The target was a bacterial DUF4180 domain-containing protein, or possibly a single domain of it. Its binding site spanned β-strands, adjoining loops and a helix near the C-terminus.

Target sequence: MEIIEHSLKGIKVAEVISNEIIIQNLEDAIDLMGNIYYQGFDKLILYQKNITADFFDLKTKLAGDILQKFAQYQLPLIIIGDFSIYSSKSLNDFIYESNQGRQVRFQSSLNEALNVL

The starting binder was a 122-residue nanobody: QVQLVESGGGLVQPGGSLRLSCAASGFIGGLDIYGWYRQAPGKQRELVARFVIGIGTGYADSVKGRFTISGDNAKNTVYLQMNSLKPEDTAVYYCNAQKDSPYPGFGEDGYWGQGTQVTVSS

Numbering was sequential along each chain and followed no antibody scheme. All structures and outcomes were calculated, and none was measured experimentally.

Initially, the binder's L47 and Y59 formed backbone hydrogen bonds with target E2 and E5, while its R50 and K64 formed salt bridges with target E15 and E5. Binder I33, R50, I55 and D100 met the target helix around L110, and the CDR3 loop extended to target Y47, K49 and D82. Each design was built from, and compared with, the best so far, called the incumbent.

The first design carried I55V in CDR2, which was predicted to be tolerated, with no clear gain. Valine kept isoleucine's packing on target N111 and L114 but fell short of L8. Elsewhere, binder E108 gained a salt bridge with target K49, and binder D100 lost a hydrogen bond to target S109. The starting design remained the incumbent.

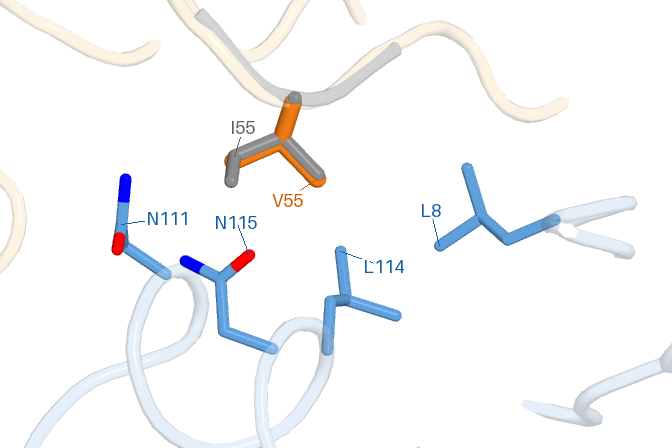
I55V is shown near target L8, N111 and L114, with the old side chain gray, the new one orange and target residues blue. In every panel, a dashed line is a polar contact in that particular model; the description keeps to bonds found in a majority of the models.

With S101Q and P102L in CDR3, predicted affinity fell sharply, and the complex could not be modelled reliably. Serine had only grazed target S108, S109 and L110, while proline had packed against G81 and D82. Added bulk or the loss of proline's rigidity may have disturbed the loop.

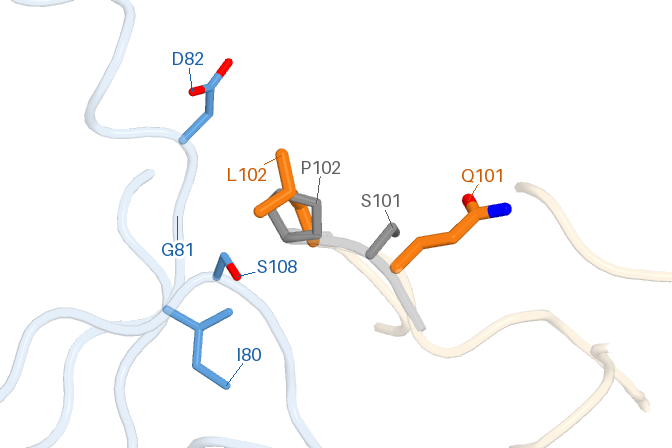
S101Q and P102L are shown beside target I80, G81, D82 and S108.

The CDR2 pair V52E and T57Q made binding far less likely, by the model, and left the nanobody's position uncertain. Valine had lightly touched target L110, N111 and L114, and threonine E5, H6 and S7. A charge beside two leucines could be costly, although neither change was tested alone.

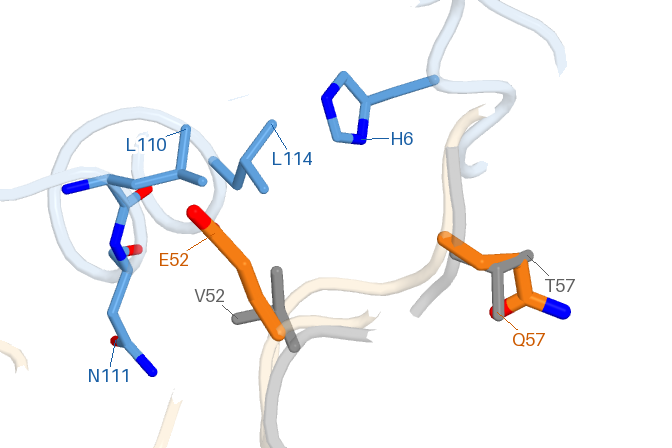
V52E and T57Q, overlaid on the incumbent's pose, appear with target H6, L110, N111 and L114.

Combining R50Y in CDR2 with P102D in CDR3 was predicted to be severely damaging, and no dependable binding mode emerged. Tyrosine could not reproduce arginine's salt bridge with target E15, and aspartate put a negative charge where proline had met the acidic target D82. Either could have contributed.

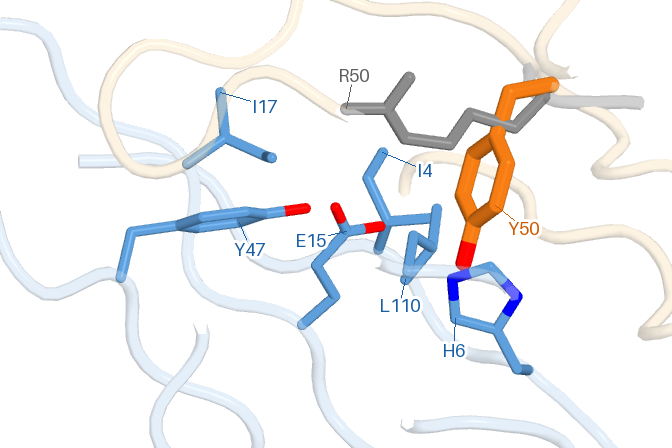
R50Y, overlaid on the incumbent's pose, is shown with target H6, E15, Y47 and L110.

After the single CDR3 change Y103L, the modelled interaction became much weaker and its geometry uncertain. Tyrosine had hydrogen-bonded to target Q48 and packed on K49. Leucine has neither the hydroxyl nor the flat ring, which may have mattered in this loop conformation.

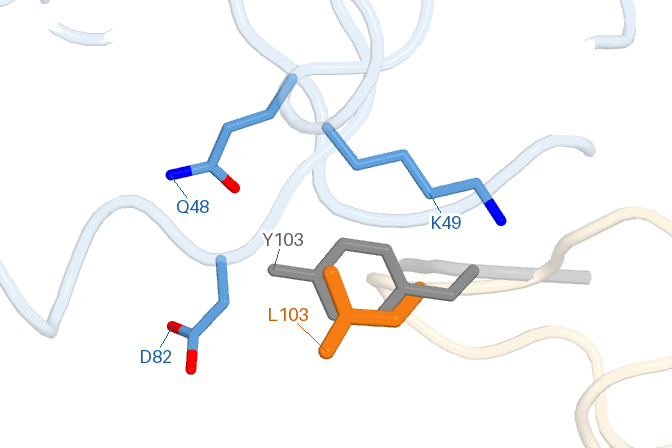
Y103L is shown near target Q48, K49 and D82.

Q98M and S101G, both in CDR3, were together predicted to be advantageous. Neither glutamine nor methionine at 98 made a stable target contact. Glycine, like serine, brushed target S108 to L110, and also approached I80. Binder Y103 shifted its packing from target K49 to D82, and binder D100 lost its hydrogen bond to target S109. Glycine may have let the loop settle differently, but its share was not isolated. This design became the incumbent.

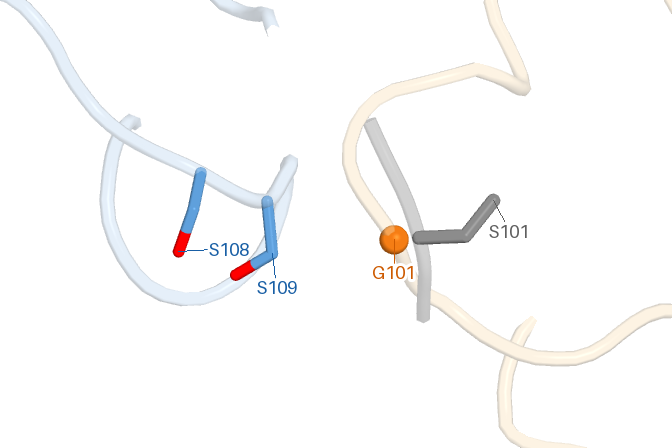
S101G is shown beside target S108 and S109.

When I55V in CDR2 was paired with E108D in CDR3, predicted affinity rose. Valine again kept target N111 and L114 while losing L8, and the shorter aspartate gave up a salt bridge that glutamate made with target K49. These losses did not explain the gain. I55V alone had been neutral, but in a different background, so credit remained uncertain. Both changes were carried forward.

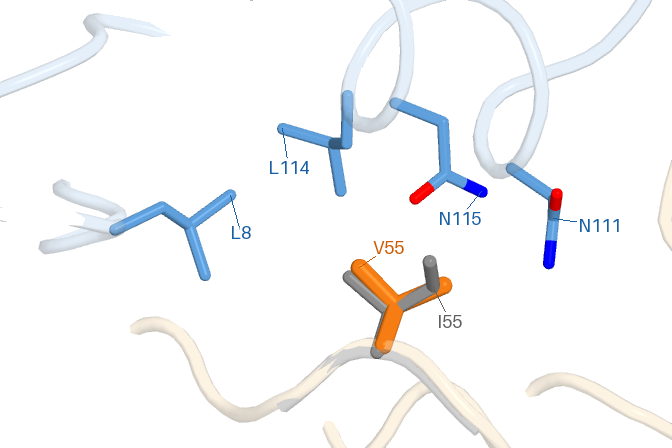
I55V is shown with target L8, N111, L114 and N115.

P104A in CDR3 made the modelled interaction stronger. Alanine packed on target Y47 as proline had, and the neighbouring binder G105 gained a backbone hydrogen bond to that tyrosine. Removing the proline ring probably freed the backbone to form it. The binder's R50 and F106 lost packing on target E15 and I17, respectively. This design became the incumbent.

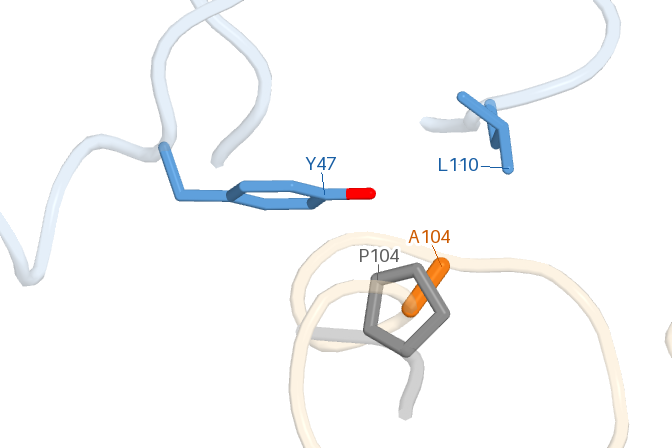
P104A is shown near target Y47 and L110.

A design with V55L in CDR2 and Y103S in CDR3 was less likely to bind, by the model. Valine in the incumbent now reached target L8, N111 and L114, whereas leucine missed L8. Serine lost tyrosine's light contact with target D82. The cost could not be assigned to either change.

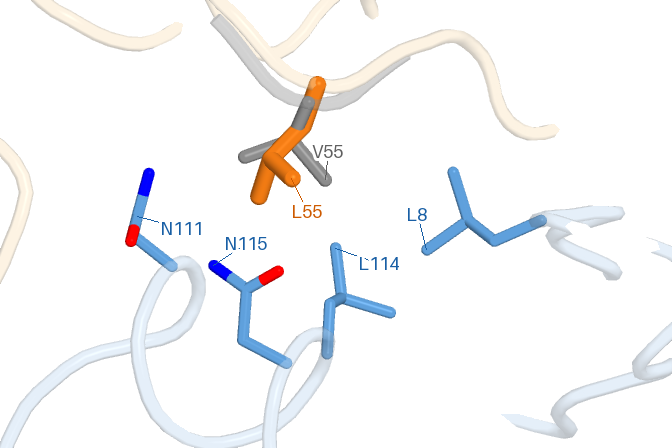
V55L is shown among target L8, N111, L114 and N115.

G58K in CDR2 was predicted to be highly damaging, and the nanobody could not be placed with confidence. Glycine had lain lightly against target I4, E5 and H6, beside the backbone pairing of binder Y59 with target E5. There was probably no room for a long side chain.

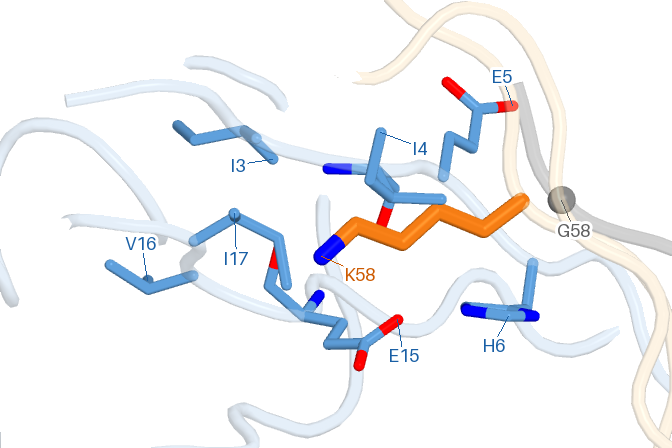
G58K, overlaid on the incumbent's pose, appears with target I4, E5, H6 and E15.

With R50P in CDR2 and G105A in CDR3, predicted affinity dropped steeply, and no reliable complex was obtained. Arginine had packed on target H6 and L110 and paired with E15, while glycine had hydrogen-bonded to Y47. Proline removed the charge and may have distorted the binder's strand, and alanine may have restricted the loop.

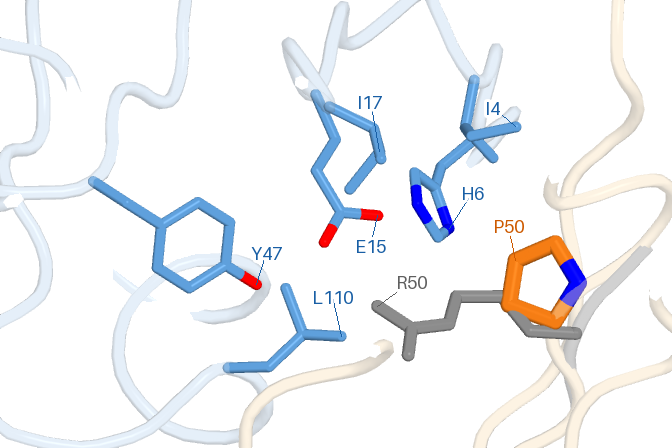
R50P, overlaid on the incumbent's pose, is shown with target H6, E15, Y47 and L110.

P102K in CDR3 left the modelled interaction far weaker. Lysine retained proline's packing on target G81 and D82 and even added a salt bridge with D82, but the hydrogen bond from binder G105 to target Y47 disappeared. Proline's control of loop shape seemed to be worth more than a complementary charge.

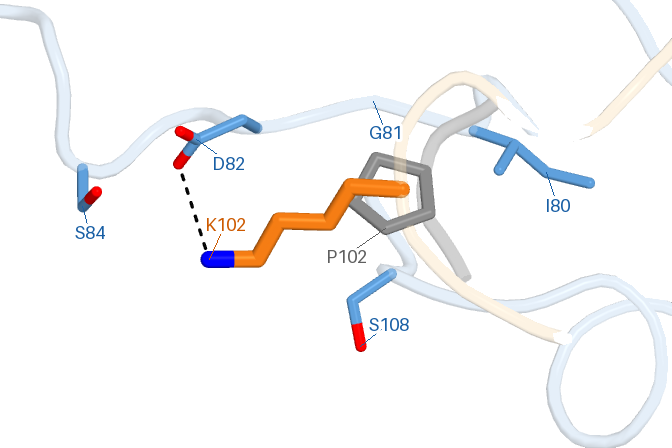
P102K is shown beside target I80, G81 and D82.

Y59W in CDR2 together with G101Y in CDR3 made binding much less likely, by the model. Tryptophan kept the backbone bond with target E5 and packed on that residue, while binder K64 lost its own packing there. Tyrosine at 101 still grazed target S108 and S109 but no longer I80 or L110. Binder A104 and G105 both lost their contacts with target Y47, suggesting a displaced CDR3, although the two changes were not separated.

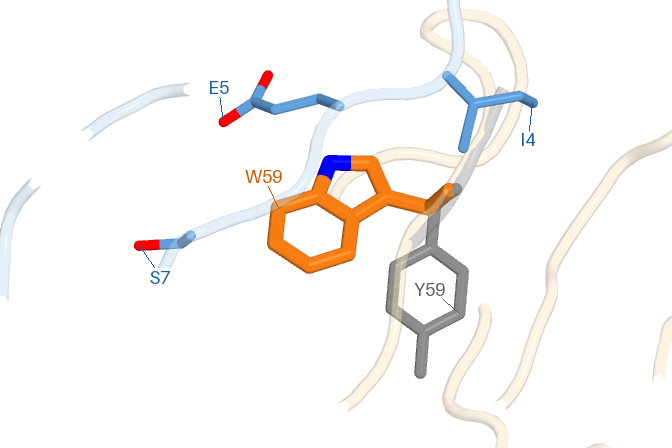
Y59W is shown near target I4, E5 and S7.

For G105F in CDR3, predicted affinity fell greatly. Phenylalanine packed on target I17, S18 and Y47, and binder Y103 packed on target D82. However, the backbone hydrogen bond to target Y47 was lost, as was binder A104's packing there. The ring apparently gained surface contact at the expense of the loop's close fit.

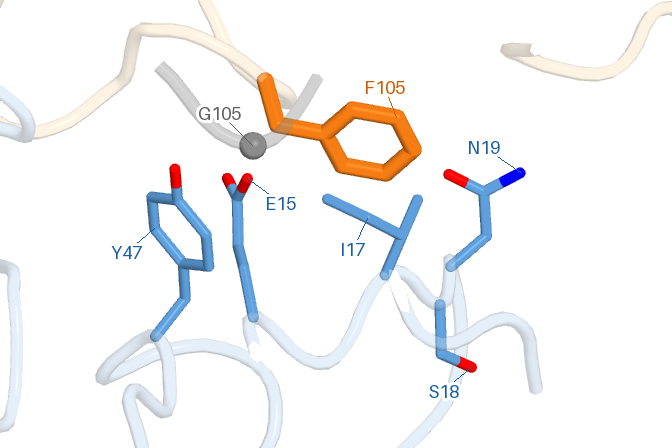
G105F is shown with target I17, S18 and Y47.

The CDR3 changes P102E and Y103F were jointly predicted to be damaging. Glutamate lost proline's packing on target G81 and D82, perhaps repelled by the aspartate. Phenylalanine packed on target Y47 and I80, whereas tyrosine had only brushed D82. Binder R50 regained packing on target E15, but binder A104 and G105 again lost their hold on target Y47.

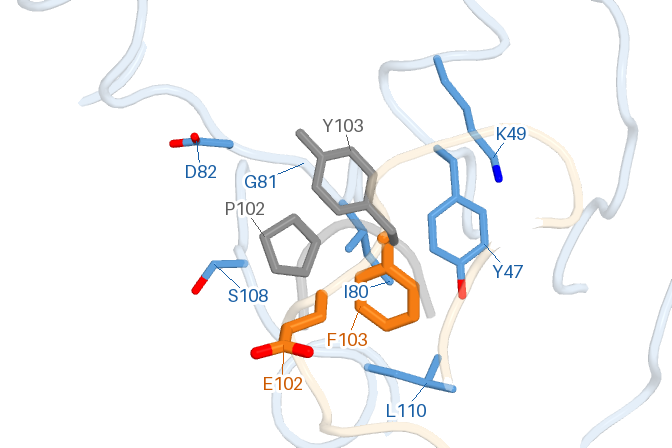
P102E and Y103F are shown near target Y47, I80, G81 and D82.

With Y103W alone in CDR3, the modelled interaction weakened. Tryptophan made no lasting target contact in place of tyrosine's slight one with D82. Backbone hydrogen bonds from binder L47 to target E2 and from binder G105 to target Y47 were lost. Position 103 may therefore have influenced loop placement despite little direct contact.

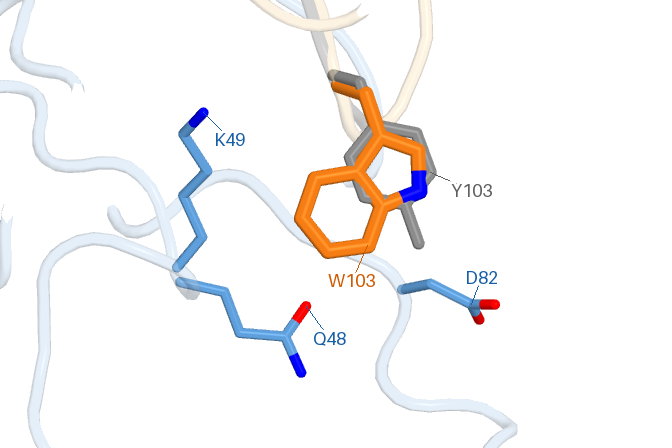
Y103W is shown beside target Q48, K49 and D82.

G58F in CDR2 made binding far less likely, by the model, and gave no trustworthy arrangement of the chains. Phenylalanine replaced the glycine skirting target I4, E5 and H6. Since lysine had a similar effect, size was a more plausible cause than charge.

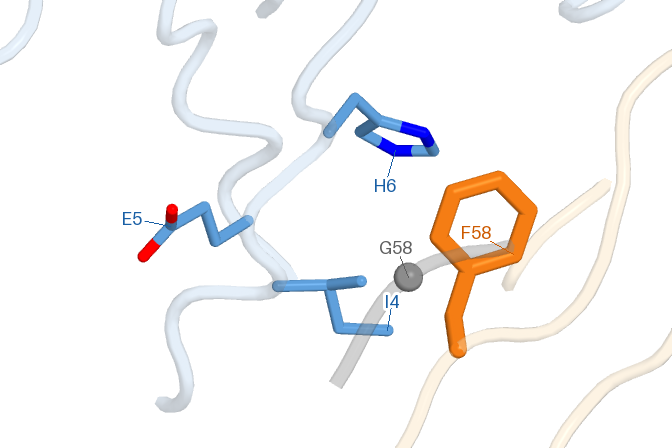
G58F is shown against target I4, E5 and H6.

The best design overall carried I55V, Q98M, S101G, P104A and E108D. Its interface was modelled with confidence, and it was predicted to be far more likely to bind than the starting nanobody.

Final sequence: QVQLVESGGGLVQPGGSLRLSCAASGFIGGLDIYGWYRQAPGKQRELVARFVIGVGTGYADSVKGRFTISGDNAKNTVYLQMNSLKPEDTAVYYCNAMKDGPYAGFGDDGYWGQGTQVTVSS

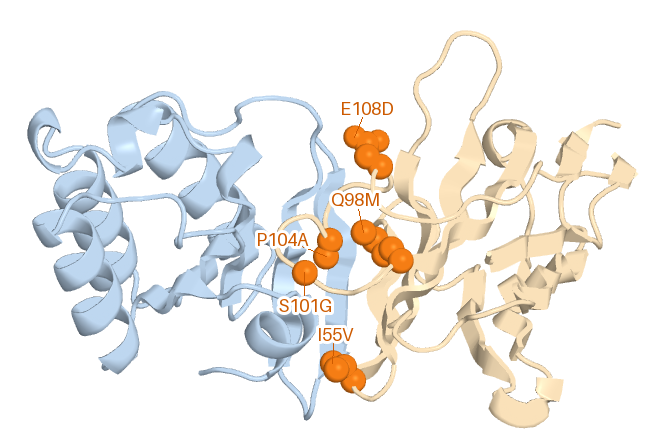
The final complex is shown with the target pale blue, the binder pale orange and side chains that differ from the start as orange spheres.

Overall, the predictions favored a binder that lay close along the target's N-terminal strand, with backbone hydrogen bonds from binder L47 and Y59 to target E2 and E5, and glycine at binder 58. Positive side chains at binder 50 and 64 complemented target E15 and E5, although the need for R50 was never tested in isolation. At the helix, binder I33, V52 and V55 supplied aliphatic packing around target L110 and L114, while binder D100 hydrogen-bonded to the backbone of target L110 and N111.

In CDR3, the predictions favored glycine at 101, proline at 102 against target G81 and D82, tyrosine at 103, and the small A104 and G105 against target Y47, with binder F106 resting on target K49. They disfavored bulk at binder 58 and 105, and every design that enlarged 101 or replaced R50, P102 or Y103. New salt bridges or packing did not compensate, in the model, when the backbone hydrogen bond to target Y47 was lost.